# Fitting an antibody to a Pseudomonas YebG family protein

How do you cover a greasy surface that has charges scattered around it? That is the problem posed by this site on a YebG family protein from Pseudomonas. Its helices and loops mix hydrophobic side chains with acidic and basic ones, and every charge we bury needs a substitute for the water it loses.

Here is the target: MAVEVLYRSSRDPECLMTNKADAEAHDRMLEVGENLATVFRHVLPSMSEENAETLGIFLSKRRSELVAAIKKDPSAILDLIKSDEAPGGSVVHLASAS

And here is our starting antibody Fv: VH: EVKLLESGPGLVQPSQTLSLTCTVSGFFVDFYQVSWVRQPPGKGLEWIAAINSYGKELYNSALKSRLSINRDTSKSQVFLKMNSLQTEDTAIYFCTRPSLFINRTYWGPGTMVTVSS VL: DIQMTQSPPSLSASLGDKVTITCQASQDISNYLAWYQQKPGKAPRQLIRYASSLSLGTPSRFSGSGSGRDFSFSISNVASEDIASYYCLQYYLLLTFGAGTKLEIK

Predicted structure:
Amino acid sequence: MAVEVLYRSSRDPECLMTNKADAEAHDRMLEVGENLATVFRHVLPSMSEENAETLGIFLSKRRSELVAAIKKDPSAILDLIKSDEAPGGSVVHLASAS
Amino acid sequence: EVKLLESGPGLVQPSQTLSLTCTVSGFFVDFYQVSWVRQPPGKGLEWIAAINSYGKELYNSALKSRLSINRDTSKSQVFLKMNSLQTEDTAIYFCTRPSLFINRTYWGPGTMVTVSS
Amino acid sequence: DIQMTQSPPSLSASLGDKVTITCQASQDISNYLAWYQQKPGKAPRQLIRYASSLSLGTPSRFSGSGSGRDFSFSISNVASEDIASYYCLQYYLLLTFGAGTKLEIK
Repeated sequence: MAVEVLYRSSRDPECLMTNKADAEAHDRMLEVGENLATVFRHVLPSMSEENAETLGIFLSKRRSELVAAIKKDPSAILDLIKSDEAPGGSVVHLASAS
Repeated sequence: EVKLLESGPGLVQPSQTLSLTCTVSGFFVDFYQVSWVRQPPGKGLEWIAAINSYGKELYNSALKSRLSINRDTSKSQVFLKMNSLQTEDTAIYFCTRPSLFINRTYWGPGTMVTVSS
Repeated sequence: DIQMTQSPPSLSASLGDKVTITCQASQDISNYLAWYQQKPGKAPRQLIRYASSLSLGTPSRFSGSGSGRDFSFSISNVASEDIASYYCLQYYLLLTFGAGTKLEIK
């Protein structure tokens, strides 16, 4: 009989993981994302809660890349959106001007 | 706007394999756990499977030997397969997404699957 | 897997009554319990999570309590729109619904 240890993410309790560090990283990601979503809706009160959550999680997952781009090369901020990932809605990709 | 929509075959025969698709929009499918829940006519809800945001597959232990869940993030779809169908597998099948920061869950309208010869 | 014993299987109430539904888990599940409402022909709707936290849009006449193994759900001032089936869901380890409680208004 094999024993499996599962780790619970407290901010996403249905999300069970086999690695404690991954569960802790998921919780930290969600904390950052929720704080970002709060900032977005403070600045834009008409932003839907769903859009704020999506943006918060999107940026939180990419926060290291964002920080590096802000510090070093502002054009690299656009690299966050060059993947083929889309949320199943209309997203208009701007062509590079330079 | 967050939406989930189930699609499936409607009528299938015993011993065949059920294939269901949940197509989602308004969210990244790999940001959330997505579950399948079924409800036989006139009966209660039964959770059957989930795939979490990191791709881990979770199954109801009573059904696990017959189930397979996977997803295609580029198509915003979650798939459920159930083999060796019996008449007891007749149910409405729902896909659902849990809450995170927003204390709201989302459910599809469900798709009816009838297992009958 | 974790078993959830929900009672009663059905209830009949008058408008304005208070009703209480219970769920018991086969093991300690902390407060990882939700309550769902399902009206006929509709998908379920989460009313409560973490045993007592109201989900978005849940009227304040709904309440939940408990932790560990024993949980209660109450509707105060029952209204005609509360005609539904109600389910508990544990999400401590995998997911398990209770058998449900059908509420009718007499």

All structures and binding outcomes here are computed predictions, not laboratory measurements. Numbering runs sequentially along each chain, and residues without a heavy-chain or light-chain label belong to the target.

At the outset, CDR-H3 lies against the helices around Leu30 and Glu53, CDR-H1 sits by Phe58, and the light chain meets the loop from Arg8 to Glu14. We compare each mutant with the parent, the best design so far.

## 1. Heavy-chain F101G/R104K

With these CDR-H3 replacements, computed binding goes down sharply. Heavy-chain Phe101 nestles among Leu30, Gly33, Glu34, Ala37, Glu53 and Ile57, while heavy-chain Arg104 pairs with Glu49. Neither new residue holds a lasting contact, and heavy-chain Ile102 also lets go of Glu53. The missing ring is a likely cause, though we cannot separate the replacements.

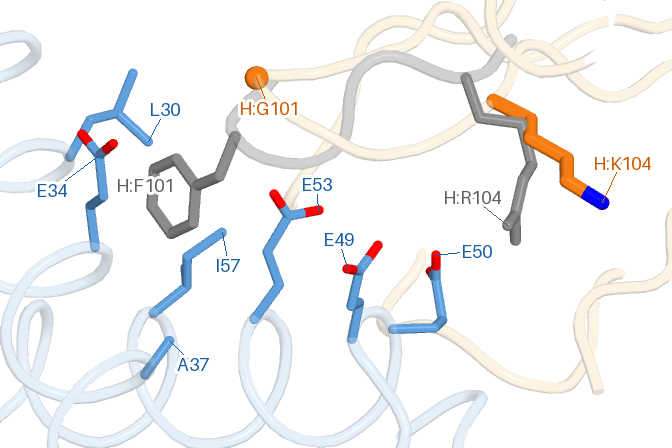
Heavy-chain F101G/R104K near Leu30, Glu49 and Glu53, with old side chains gray, new ones orange and target residues blue. Dashes in these pictures mark polar contacts in a single prediction; the text goes by what most predictions agree on, which may be fewer bonds.

## 2. Heavy-chain G26L/F31I

This CDR-H1 mutant scores above the parent and takes its place. Heavy-chain Leu26 loses glycine's backbone hydrogen bond to Pro87. Heavy-chain Ile31 keeps Ile57 and Phe58 as neighbors, trading Lys61 for Thr54. The antibody also shifts, letting heavy-chain Asp30 pair with Arg62, so the benefit may be indirect.

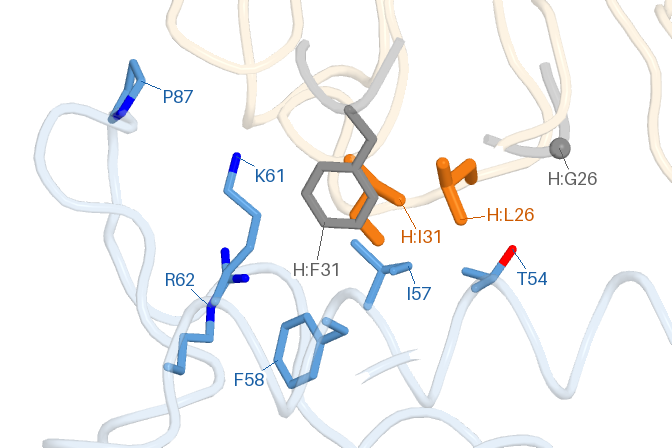
Heavy-chain G26L/F31I with Thr54, Ile57, Phe58 and Pro87.

## 3. Heavy-chain I31D/Q33R and light-chain L95K

Predicted affinity rises, and we carry all three forward. As the pose adjusts, heavy-chain Asp31 gives up Thr54 and Phe58 but forms a salt bridge with Arg62. Heavy-chain Arg33 replaces a hydrogen bond to Glu14 with salt bridges to Asp12 and Glu14. In CDR-L3, light-chain Lys95 also pairs with Glu14, which leucine only grazes. Matching charges plausibly explain the joint gain.

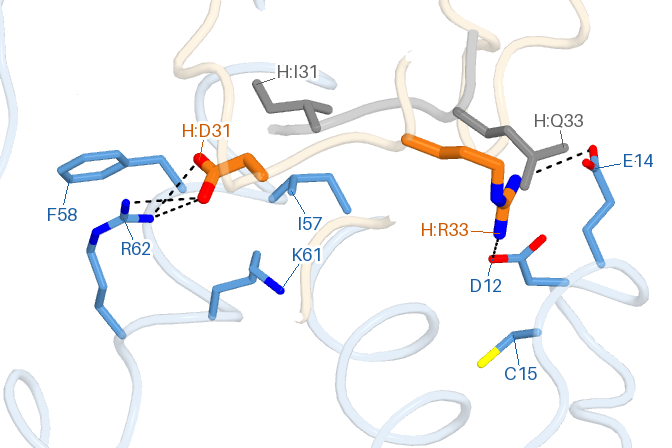
Heavy-chain I31D/Q33R with Asp12, Glu14, Lys61 and Arg62.

## 4. Heavy-chain D30E/R33Y

This pair ranks far worse. Heavy-chain Glu30 reaches Arg62 and makes a backbone hydrogen bond to Lys61, which aspartate only brushes. But heavy-chain Tyr33 merely rests against Glu14, without arginine's salt bridges. Losing charge at the acidic loop seems to outweigh the new contacts.

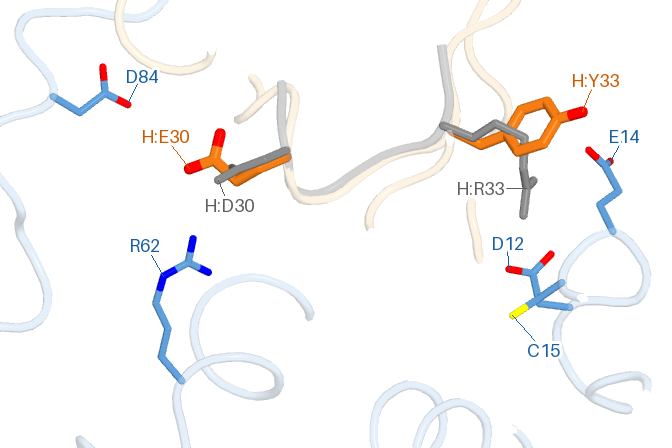
Heavy-chain D30E/R33Y beside Asp12, Glu14 and Arg62.

## 5. Heavy-chain F28I/K56M

Computed binding is about level, so the parent stays. In CDR-H1, heavy-chain Ile28 retains Phe58 but drops the ring's contacts from Asp84 to Pro87. In CDR-H2, heavy-chain Met56 just reaches Leu16, whereas lysine has no steady partner. The stretch around Pro87 looks dispensable.

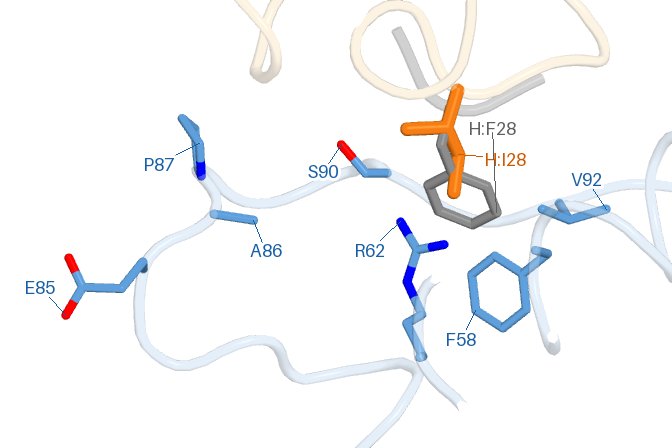
Heavy-chain F28I near Phe58, Glu85, Ala86 and Pro87.

## 6. Heavy-chain L26G/L100P

These replacements are expected neither to help nor to hurt, and are not kept. Heavy-chain Gly26 preserves the parent's backbone bond to Pro87 and adds one to Thr54. In CDR-H3, heavy-chain Pro100 still covers Leu30 and Ile57. Lacking an amide hydrogen, it touches Glu53 without leucine's backbone hydrogen bond. Gains and losses may cancel.

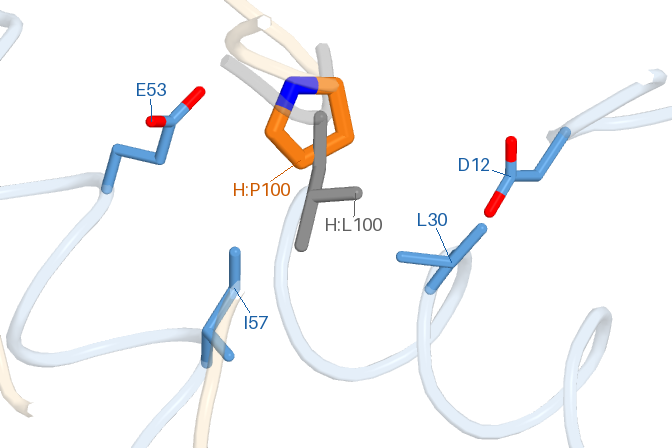
Heavy-chain L100P among Leu30, Glu53 and Ile57.

## 7. Heavy-chain L26G/L100P and light-chain L94G

This mutant also ties with the parent, which we retain. The heavy-chain contacts change just as before. Light-chain position 94, in CDR-L3, has no stable contact as leucine or glycine, so its side chain appears to matter little.

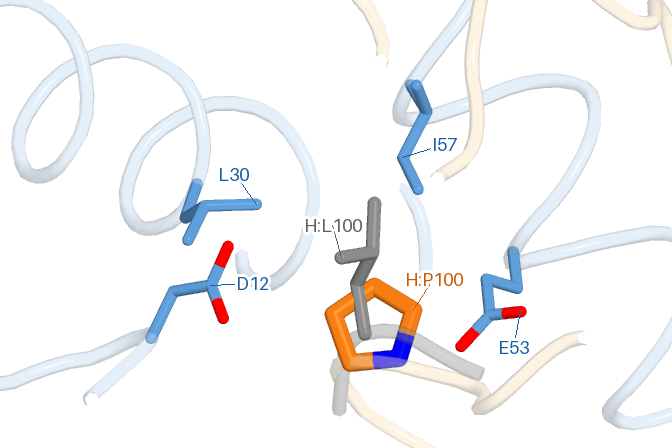
Heavy-chain L100P in this mutant, with Asp12, Leu30, Glu53 and Ile57.

## 8. Heavy-chain Y32N/F101R and light-chain Y32M

Predicted affinity falls steeply. In the parent, heavy-chain Tyr32 hydrogen-bonds to Glu53, heavy-chain Phe101 lies against the helices, and light-chain Tyr32 covers Arg8 and Pro13. The mutant cannot be placed reliably on the target, so we have no new contacts to explain the drop.

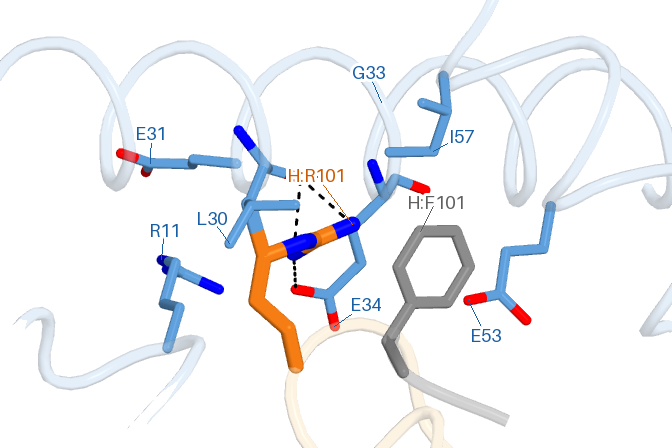
Heavy-chain F101R with Leu30, Glu34, Glu53 and Ile57.

## 9. Heavy-chain F28R/Y32F/L100P

Here computed binding goes up, giving us a new parent. Without its hydroxyl, heavy-chain Phe32 exchanges a hydrogen bond to Glu53 for packing against Glu53, Thr54 and Ile57. Heavy-chain Arg28 keeps Phe58, leaves the Pro87 stretch and sits near the like-charged Arg62. Heavy-chain Pro100 behaves as before, and heavy-chain Asp31 gains a salt bridge to Lys61. The ring's new packing is an attractive explanation, but no mutant isolates it.

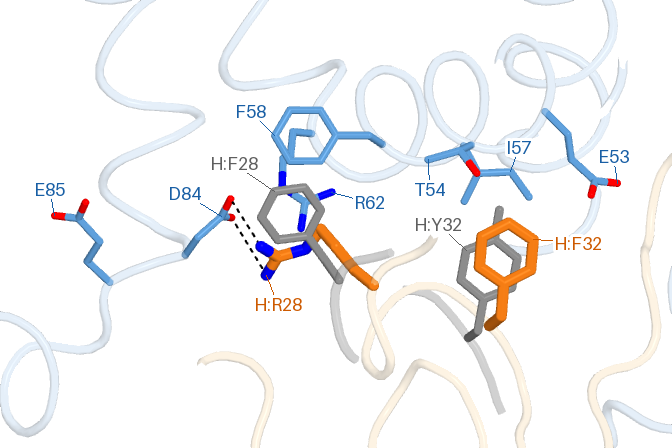
Heavy-chain F28R/Y32F beside Glu53, Thr54, Ile57, Phe58 and Arg62.

## 10. Heavy-chain F101H and light-chain Y92E

Predicted affinity holds roughly steady, and the parent remains. Heavy-chain His101 preserves much of phenylalanine's packing and hydrogen-bonds to the Leu30 backbone, suggesting that another flat ring can serve. Light-chain Glu92 keeps tyrosine's contacts with Arg8 and adds a salt bridge, with no net gain for the pair.

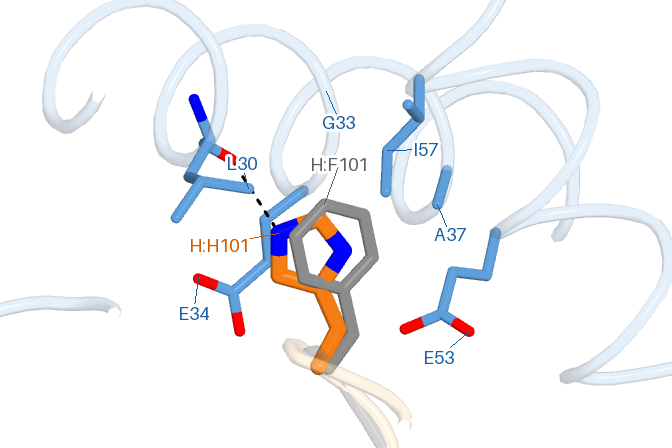
Heavy-chain F101H among Leu30, Gly33, Glu34 and Ile57.

## 11. Heavy-chain F32Q/R33Y

The mutant scores far below the parent. Heavy-chain Gln32 abandons the patch around Ile57, heavy-chain Tyr33 offers Glu14 a hydrogen bond in place of arginine's salt bridges, and the pose moves. Lost packing and lost charge probably both contribute.

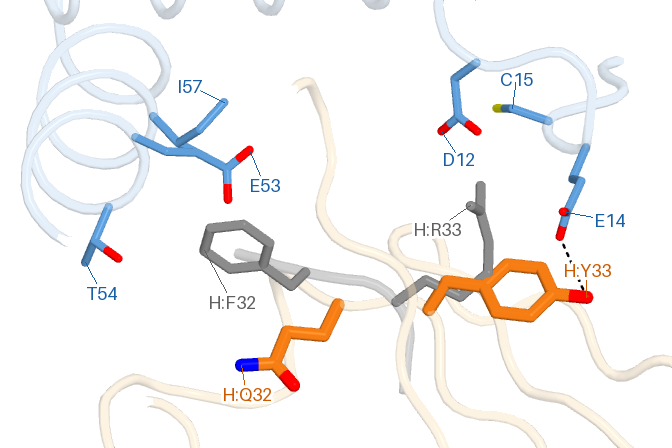
Heavy-chain F32Q/R33Y with Asp12, Glu14, Glu53 and Ile57.

## 12. Heavy-chain S53N and light-chain Y32L/Y92F

The ranking is essentially unchanged, and we keep the parent. Heavy-chain Asn53 maintains the backbone bond to Lys61, light-chain Leu32 still covers Arg8 and Pro13, and light-chain Phe92 still holds Arg8. These contacts apparently do not require the original hydroxyls.

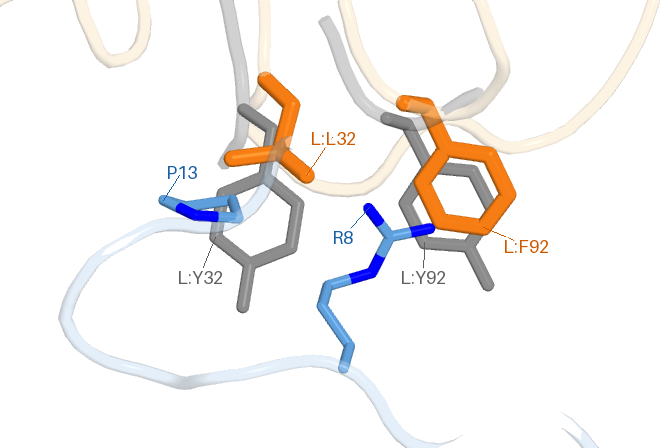
Light-chain Y32L/Y92F beside Arg8 and Pro13.

## 13. Heavy-chain R28F/R33Q/S53P

Together, these are expected to hurt. In a shifted pose, heavy-chain Phe28 recovers the Pro87 stretch and removes a like-charge pairing, while heavy-chain Pro53 adds contact with Cys15. Heavy-chain Gln33, however, bonds only to the Glu14 backbone. Again, arginine's missing salt bridges are our leading suspect.

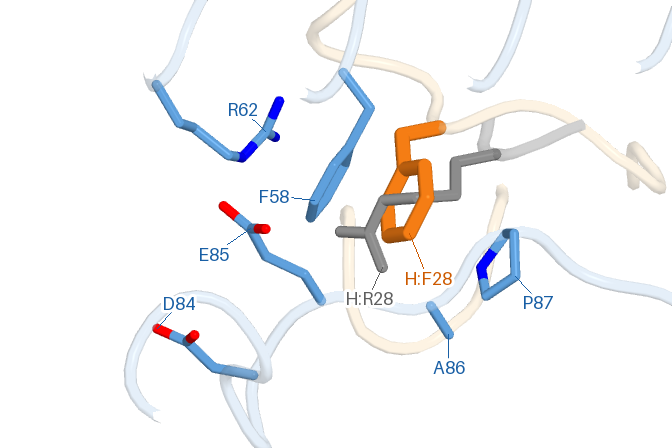
Heavy-chain R28F near Phe58, Arg62 and Pro87.

## 14. Heavy-chain D31F/F32Y

Restoring these starting residues sends computed binding down. Heavy-chain Phe31 gains Thr54 and Phe58 but forfeits the salt bridges to Lys61 and Arg62. Heavy-chain Tyr32 keeps much of the packing and hydrogen-bonds to Glu53 and Thr54. Those additions seem unable to repay the lost charge pairing.

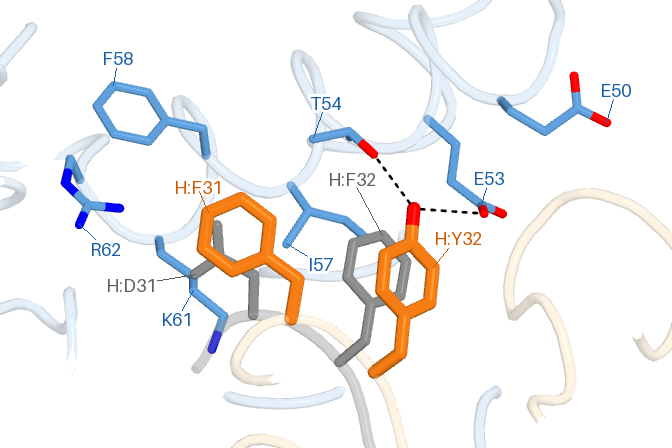
Heavy-chain D31F/F32Y with Glu53, Thr54, Lys61 and Arg62.

## 15. Heavy-chain R28Y/F101R and light-chain Y91V

This combination ranks worse. Heavy-chain Tyr28 adds the Pro87 stretch, while light-chain Val91 keeps Glu14 but loses Pro13. Heavy-chain Arg101 leaves Leu30 and Ile57, pairing with Glu49 but approaching the positive Arg41. That may be a poor exchange for the ring's packing, although the other replacements could share the blame.

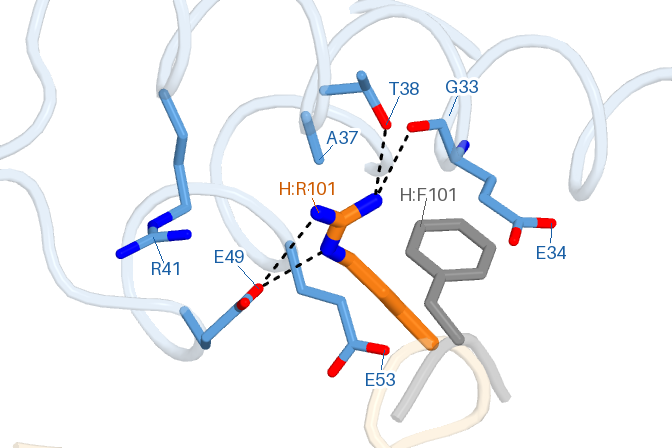
Heavy-chain F101R among Glu34, Thr38, Arg41 and Glu49.

## What this target wants

Mutant 9 is the best overall, with computed binding far above the start. It carries heavy-chain G26L/F28R/F31D/Y32F/Q33R/L100P and light-chain L95K.

Its sequence is: VH: EVKLLESGPGLVQPSQTLSLTCTVSLFRVDDFRVSWVRQPPGKGLEWIAAINSYGKELYNSALKSRLSINRDTSKSQVFLKMNSLQTEDTAIYFCTRPSPFINRTYWGPGTMVTVSS VL: DIQMTQSPPSLSASLGDKVTITCQASQDISNYLAWYQQKPGKAPRQLIRYASSLSLGTPSRFSGSGSGRDFSFSISNVASEDIASYYCLQYYLLKTFGAGTKLEIK

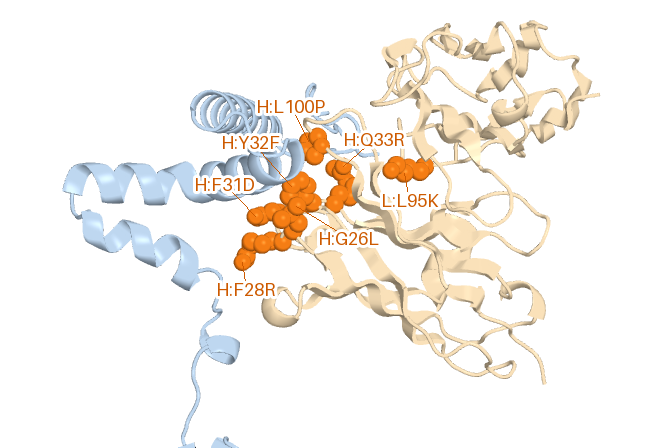
The final complex, with the target pale blue, the binder pale orange and side chains that differ from the start as orange spheres.

Because every mutant combines replacements, our lessons for single positions are inferences. First, the predictions favor matching charge locally: heavy-chain Arg33 and light-chain Lys95 at the acidic loop around Glu14, and heavy-chain Asp31 facing Lys61 and Arg62.

Second, they favor rings against the helices: phenylalanine at heavy-chain position 32, and phenylalanine or perhaps histidine at heavy-chain position 101. Around these, CDR-H3 holds Glu53 through backbone hydrogen bonds and heavy-chain Arg97, which is never varied. There appears to be more freedom at heavy-chain positions 28 and 100 and light-chain positions 92 and 94.

Finally, the predictions argue against neutral replacements for heavy-chain Arg33, amides in place of heavy-chain Phe32, and glycine or arginine in place of heavy-chain Phe101. Extra contact out by Pro87 is not expected to make up for losing those charges and rings.